The starting design was a 125-residue nanobody that sat against a bacterial helix-hairpin-helix domain-containing protein, holding it mainly through the CDR2 and CDR3 loops.

Target: MHTISGRRNHRGAVKAKRSRPPEELQNIPGVGPSLARDLTDLGYDRVSQLRGSDPEQMYQKLCALRGEHIDRCVLYVFRCAVYFAGNSVHDPELLKWWNWKDAK

Starting binder: EVQLLESGGGLVQPGGSLRLSCAASGRSFGIIGRGWFRQAPGKGREFVATIIVFIGKTYYGDSVKGRFTISRDNSKNTAYLQMNSLRAEDTAVYYCAASTGYTVEPRRPSDYDYWGQGTQVTVSS

With each chain numbered sequentially, the binder's Y102 in CDR3 nestled among target residues P55, R79, V82, Y83 and W100, all in helices. From CDR2, F54 lay against the target's R79, W100 and K101, I52 and I55 met its L94, and K57 and Y59 made polar contacts with its D91. Framework residue N74 reached the target's terminal K104. All structures and binding effects here were computed, not measured.

Each trial altered the best design so far, called the template.

## Trial 1: F29S/I55V

F29 in CDR1 had no lasting target contact, while I55 in CDR2 rested on the target's L94 and N99. Put simply, F29S/I55V was predicted to make the binder stick more tightly, and it became the template. The smaller V55 kept both contacts and S29 made none, so the contacts did not explain the gain.

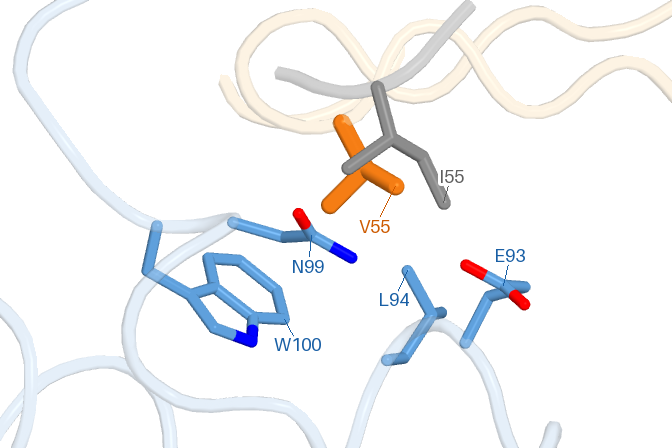
I55V near target E93, L94, N99 and W100, with the old side chain gray, the new one orange and target residues blue. The close-ups each come from a single predicted structure, whose polar contacts are dashed; only those that persist from model to model count as bonds in the text.

## Trial 2: I32F/E105M

Neither I32 in CDR1 nor E105 in CDR3 consistently touched the target. Following I32F/E105M, the modelled complex was less stable, and the template stayed. F32 reached target W100 and M105 grazed target N87, but the binder's T103 lost a hydrogen bond to the backbone of target G86. That loss may have outweighed the added packing.

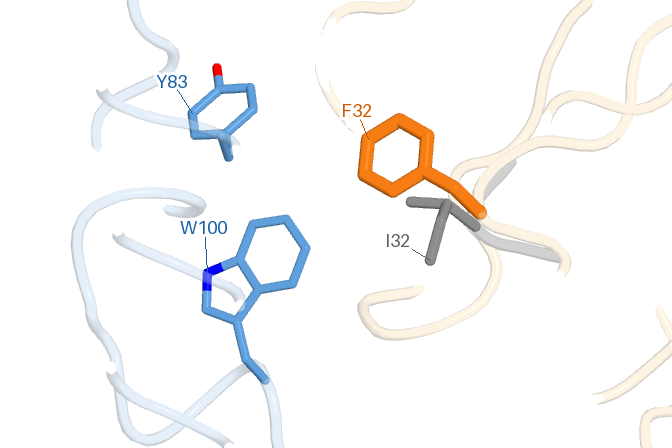
I32F beside target Y83 and W100.

## Trial 3: F54G/Y102Q

F54 now lay against target R79, W100, D102 and A103. Y102 filled its helical pocket and hydrogen-bonded through its backbone to target N87. Relative to the template, predicted binding deteriorated sharply, and the pair was dropped. The variant could not be placed reliably, plausibly because removing both rings stripped away much of the packing surface.

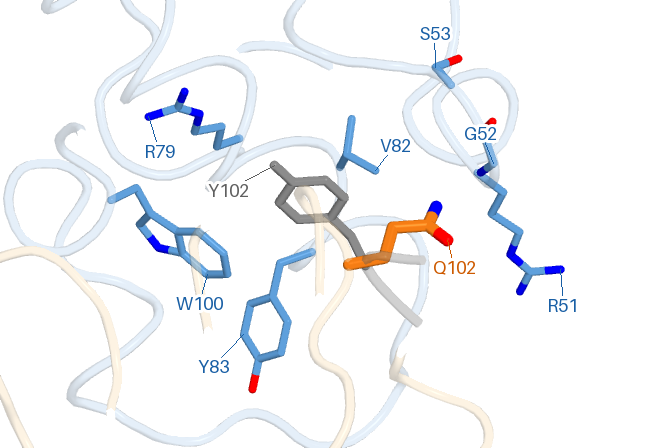
Y102Q among target residues including R79, V82, Y83 and W100.

## Trial 4: R34M

R34 in CDR1 made no regular contact with the target. The takeaway for R34M was that computed binding held about steady, so the template kept arginine. The uncharged methionine found no target partner either, consistent with a position outside the interface.

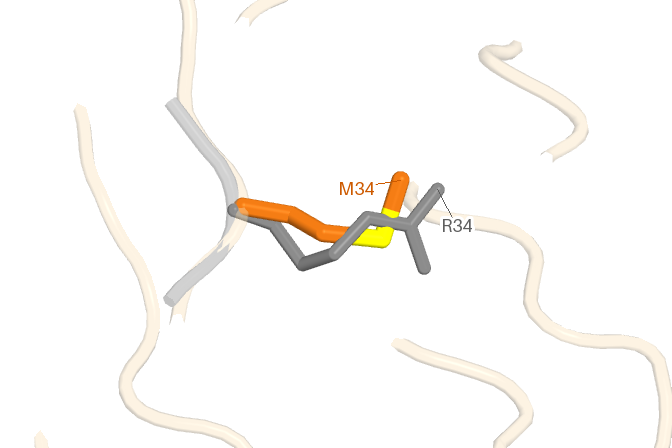
R34M, with no target residue close enough to draw.

## Trial 5: F54Q/V104Q

F54 leaned on target R79, W100, D102 and A103, while the backbone of V104 in CDR3 hydrogen-bonded to target N87. With F54Q/V104Q, the binder was predicted to bind far less tightly, and neither change was kept. No dependable bound structure emerged. Flexible, polar glutamines may have replaced the hydrophobic side chains poorly, though either could have been responsible.

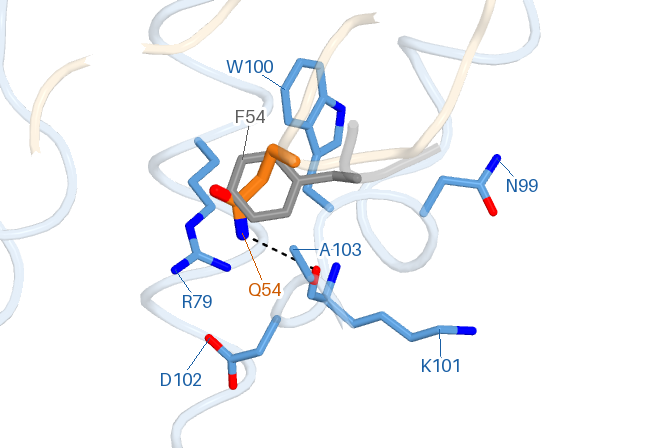
F54Q near target residues including R79, W100, D102 and A103.

## Trial 6: T103S/V104T

In CDR3, T103 touched target G86 and hydrogen-bonded to its backbone, next to V104's bond with target N87. The computed effect of T103S/V104T was unfavorable, leaving the template unchanged. The variant's placement was uncertain. Losing one methyl group and exchanging another for a hydroxyl are modest changes, but together they may have unsettled the loop.

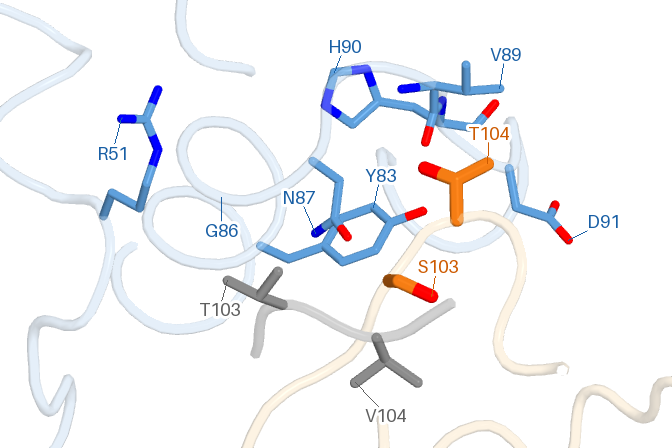
T103S/V104T laid onto the earlier design's pose, near target residues including Y83, G86 and N87.

## Trial 7: V55R/Y59I

In CDR2, V55 sat against target L94 and N99, and Y59 hydrogen-bonded to target D91. In short, V55R/Y59I made the predicted grip much weaker and was set aside. There was no trustworthy structure to inspect. Isoleucine cannot make tyrosine's side-chain hydrogen bond, however, and a long, charged arginine probably suited the surface of target L94 poorly.

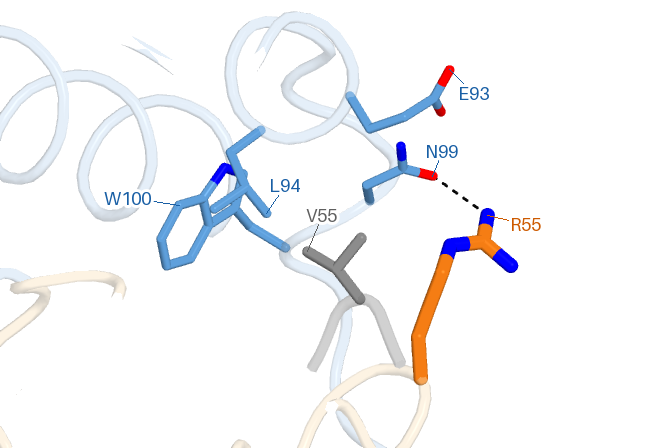
V55R beside target E93, L94, N99 and W100.

## Trial 8: S28T/T103E

S28 in CDR1 had no steady partner, whereas T103 both touched and hydrogen-bonded to target G86. Following S28T/T103E, the complex was predicted to be more stable, and both changes entered the template. T28 stayed out of contact. E103 gave up the hydrogen bond but lay against target R51 as well as G86. A negative glutamate beside a positive arginine is a plausible explanation, although that change was not tested alone.

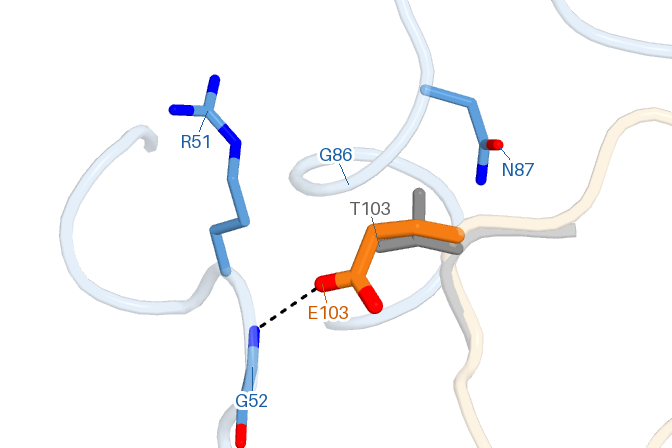
T103E with target R51, G52, G86 and N87.

## Trial 9: G30S/I32F/G33S

G30, I32 and G33, all in CDR1, lacked persistent target contacts. Compared with the template, modelled binding improved, and all three changes were carried forward.

F32 again met target W100, and the binder's V104 gained contact with target Y83, while neither serine engaged the target. CDR2 gave some ground: I52 eased off target L94, V55 lost a contact with target W100, and Y59 lost its bond to target D91. Aromatic packing may have helped, or replacing flexible glycines may have steadied CDR1.

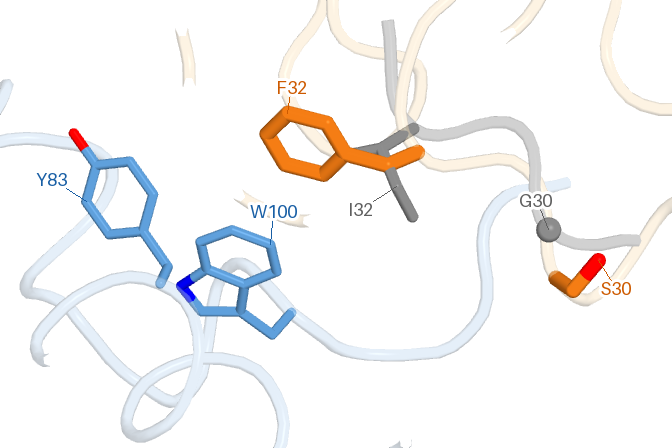
I32F and G30S, with target Y83 and W100.

## Trial 10: F32L/I52Q/Y102F

F32 rested on target W100, I52 only brushed target L94, and Y102 occupied the helical pocket. The upshot of F32L/I52Q/Y102F was a steep fall in predicted binding, so the template stood. No clear binding geometry remained. The cause could have been the lost ring at 32, the added polarity at 52, the missing hydroxyl at 102 or some combination.

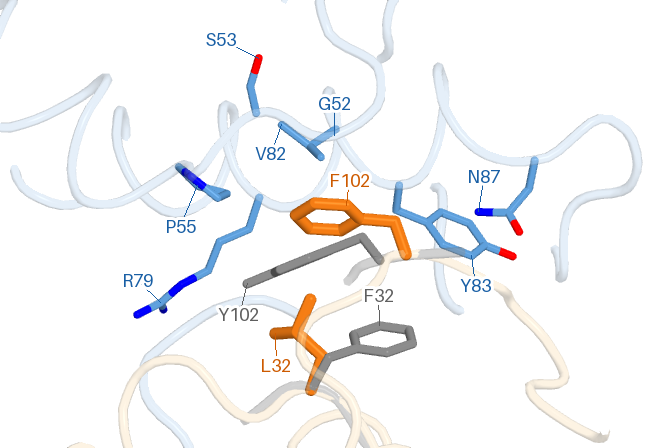
Y102F and F32L laid onto the earlier design's pose, near target residues including P55, R79, V82 and Y83.

## Trial 11: V53I/V55L/Y102K

V53 in CDR2 skimmed target A103, V55 contacted target L94 and N99, and Y102 sat in its pocket. With V53I/V55L/Y102K, the binder was expected to hold far less tightly, and the changes were discarded. The complex could not be modelled confidently. Lysine was the likeliest culprit, since it would bring a charge into a largely hydrophobic site beside target R79, which is also positive.

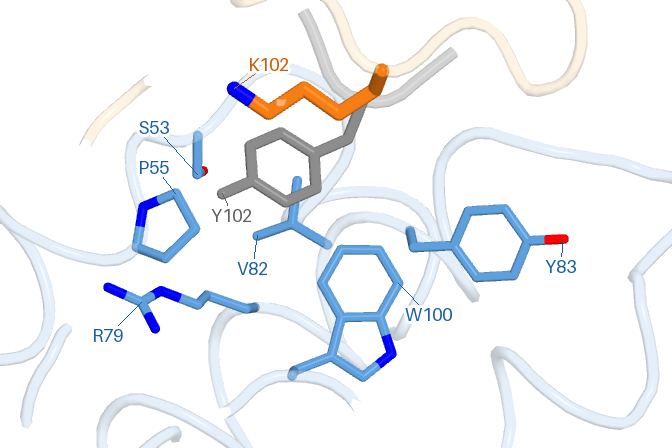
Y102K among target S53, P55, R79, V82, Y83 and W100.

## Trial 12: E103S/V104P

In this template, E103 touched target G86, while V104 met target Y83 and bonded through its backbone to target N87. The predicted effect of E103S/V104P was strongly unfavorable, and it was not adopted. No reliable pose was found. Proline restricts the backbone and lacks an amide hydrogen, so it may have disrupted that bond, while serine removed the charge near target R51.

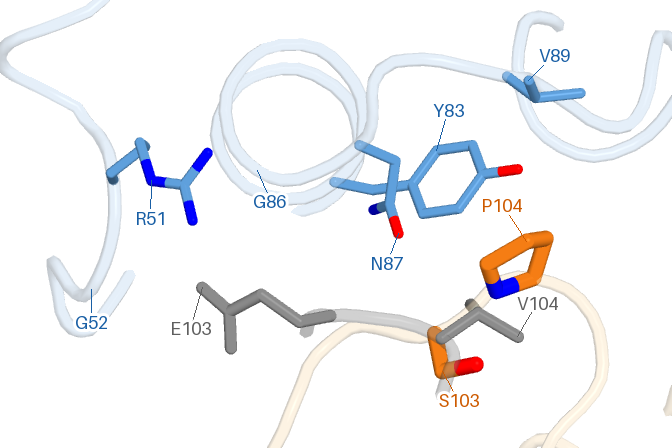
V104P and E103S near target residues including R51, Y83, G86 and N87.

## Trial 13: V53W/V104G

V53 made only glancing contact with target A103, and V104 had its side chain on target Y83 and its backbone bonded to target N87. Put simply, V53W/V104G tightened the computed grip, giving a new template.

W53 still only grazed target A103, and G104 kept the backbone bond. Elsewhere, F32 gained target Y83, and I52 settled against target L94 and W100. Removing the valine side chain at 104 may have made room for F32, though tryptophan's share could not be separated.

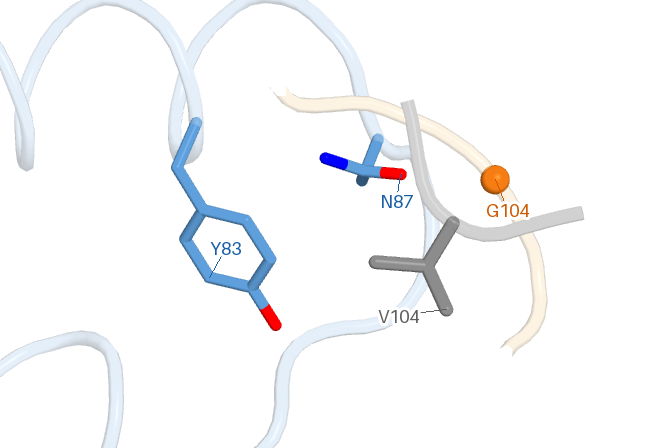
V104G beside target Y83 and N87.

## Trial 14: F32W/I52V/Y59R

F32 lay on target Y83 and W100, I52 met target L94 and W100, and Y59 was again bonded to target D91. Following F32W/I52V/Y59R, the modelled complex was much less stable, and the template was retained. The new contacts could not be established. A bulkier ring and a shorter neighbor might have spoiled the fit around target W100, and arginine's potential attraction to target D91 was apparently no rescue.

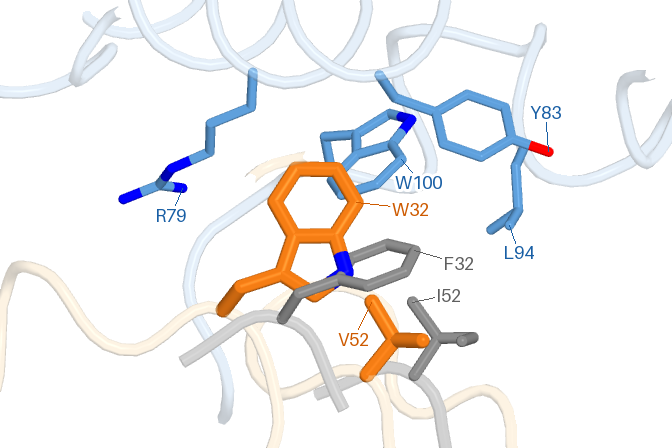
F32W and I52V with target R79, Y83, L94 and W100.

## Trial 15: F54S/Y102H

F54 pressed on target R79 and W100, both of which also lined the pocket around Y102. Against the template, predicted binding deteriorated greatly, and the pair was rejected. The binder had no convincing placement. Serine offers little packing surface and histidine is a smaller, more polar ring, so together they probably covered this patch poorly.

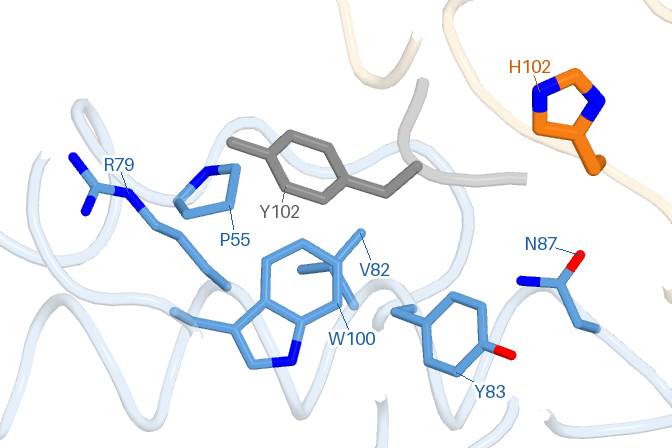
Y102H laid onto the earlier design's pose, among target P55, R79, V82, Y83, N87 and W100.

## Trial 16: E105M

E105 in CDR3 still had no stable target contact. The takeaway for E105M alone was that computed binding worsened, so glutamate stayed. M105 made no lasting contact either, leaving the loss unexplained by the interface. The result did suggest that E105M, rather than I32F, had been the liability in trial 2.

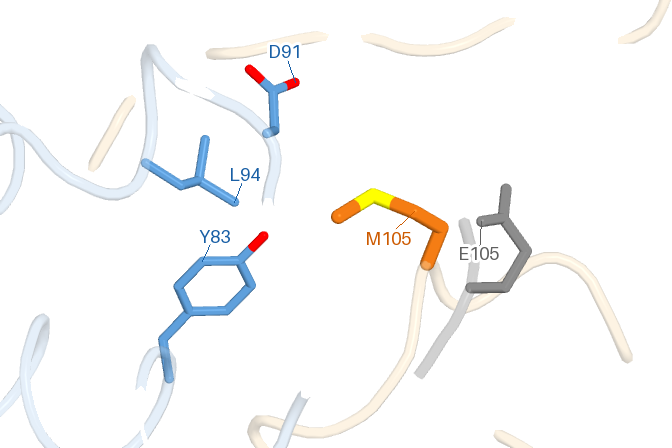
E105M with target Y83, D91 and L94.

## Trial 17: F54N/Y102L

F54 and Y102 shared target R79 and W100, and Y102 also touched target P55, V82 and Y83. With F54N/Y102L, the binder was predicted to bind about as tightly, and the template did not change.

L102 kept the backbone bond to target N87 and every pocket contact except R79. N54 still touched target W100 and added a hydrogen bond to the backbone of target K101, although I52 lost target W100. Rings were therefore not essential here: hydrophobic leucine and a new polar bond seemed to compensate.

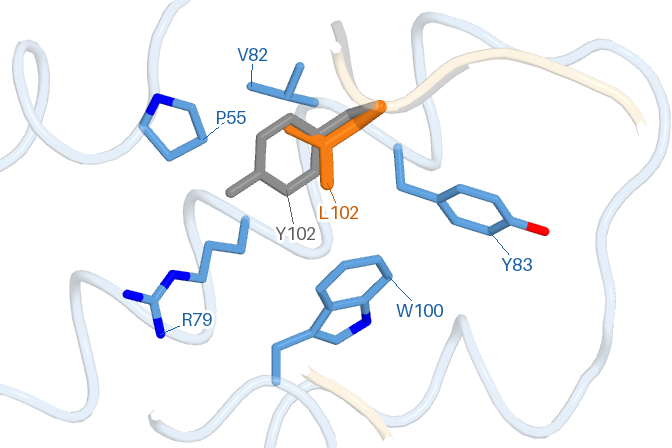
Y102L among target P55, R79, V82, Y83 and W100.

## Trial 18: G101R/Y102K

G101 in CDR3 lightly touched target V82, at the edge of the pocket holding Y102. The modelled effect of G101R/Y102K was highly unfavorable, and both changes were dropped. No bound arrangement was credible. Two long, positive side chains may have crowded the pocket and been repelled by target R79.

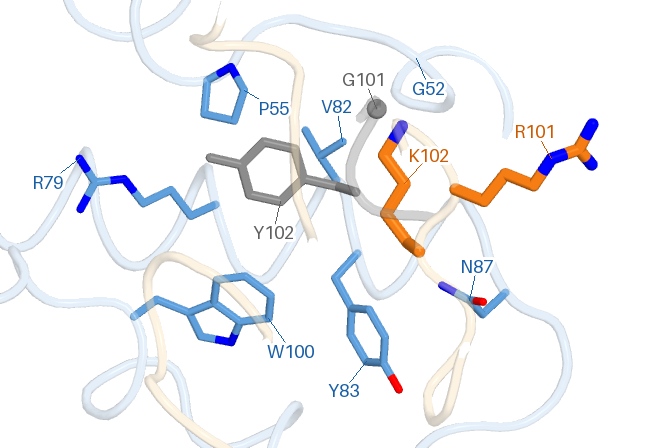
Y102K and G101R near target residues including P55, R79, V82 and Y83.

## Trial 19: R34M

R34 remained without a steady target contact, though CDR1 had changed around it since trial 4. In short, R34M was now predicted to make the binder stick more tightly, and it was kept. M34 did not engage the target, so direct contacts offered no explanation. Its new neighbors may have altered how this position supported the loops.

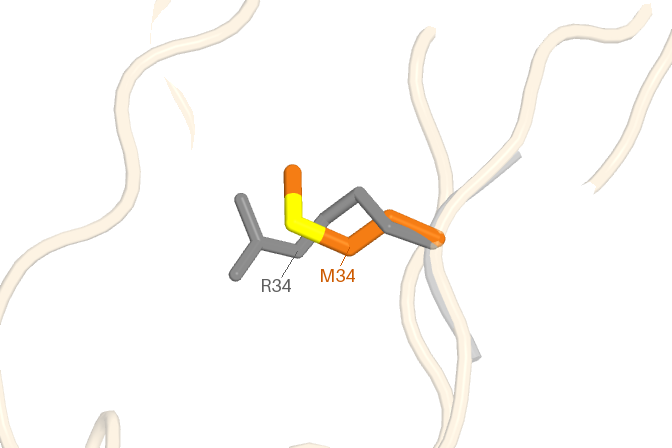
R34M, with no target residue near enough to show.

## What the predictions favor

The best design came from trial 19 and carried S28T/F29S/G30S/I32F/G33S/R34M/V53W/I55V/T103E/V104G. Its predicted binding was far better than the starting design's, and its interface was modelled with confidence.

Final binder: EVQLLESGGGLVQPGGSLRLSCAASGRTSSIFSMGWFRQAPGKGREFVATIIWFVGKTYYGDSVKGRFTISRDNSKNTAYLQMNSLRAEDTAVYYCAASTGYEGEPRRPSDYDYWGQGTQVTVSS

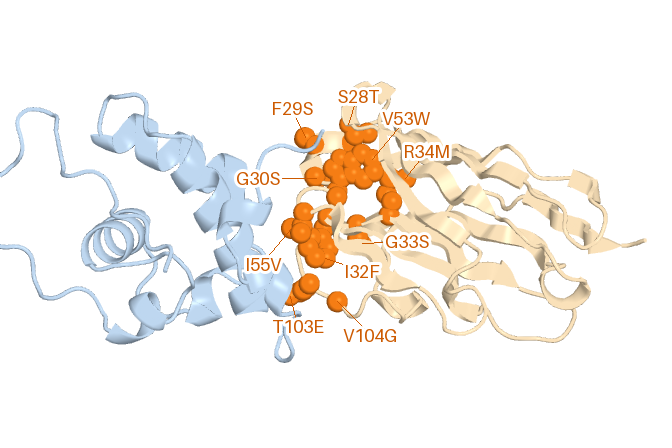
The whole final complex, with the target pale blue, the binder pale orange and side chains that differ from the start as orange spheres.

The predictions favor a binder that surrounds the target's W100 and covers its Y83 and L94 with hydrophobic side chains. F32, I52, F54, V55 and Y102 did that work. Position 102 appears to need an uncharged side chain that packs well in the helical pocket: tyrosine served, as did leucine when paired with asparagine at 54.

Around that core, they favor matched polar groups. In the final model, K57 formed a salt bridge and Y59 a hydrogen bond with target D91, and E103 formed a salt bridge with target R51. The backbones of Y102 and G104 bonded to target N87, so 104 needed no side chain, while framework N74 held the target's A103 and K104.

They argue against losing the binder's E105 and, with less certainty because the changes came in groups, against positive charges at 55, 101 or 102, proline at 104, and weakening several packing residues at once. They also favor retesting positions outside the interface as the loops change, since methionine at 34 was neutral in one template and helpful in another.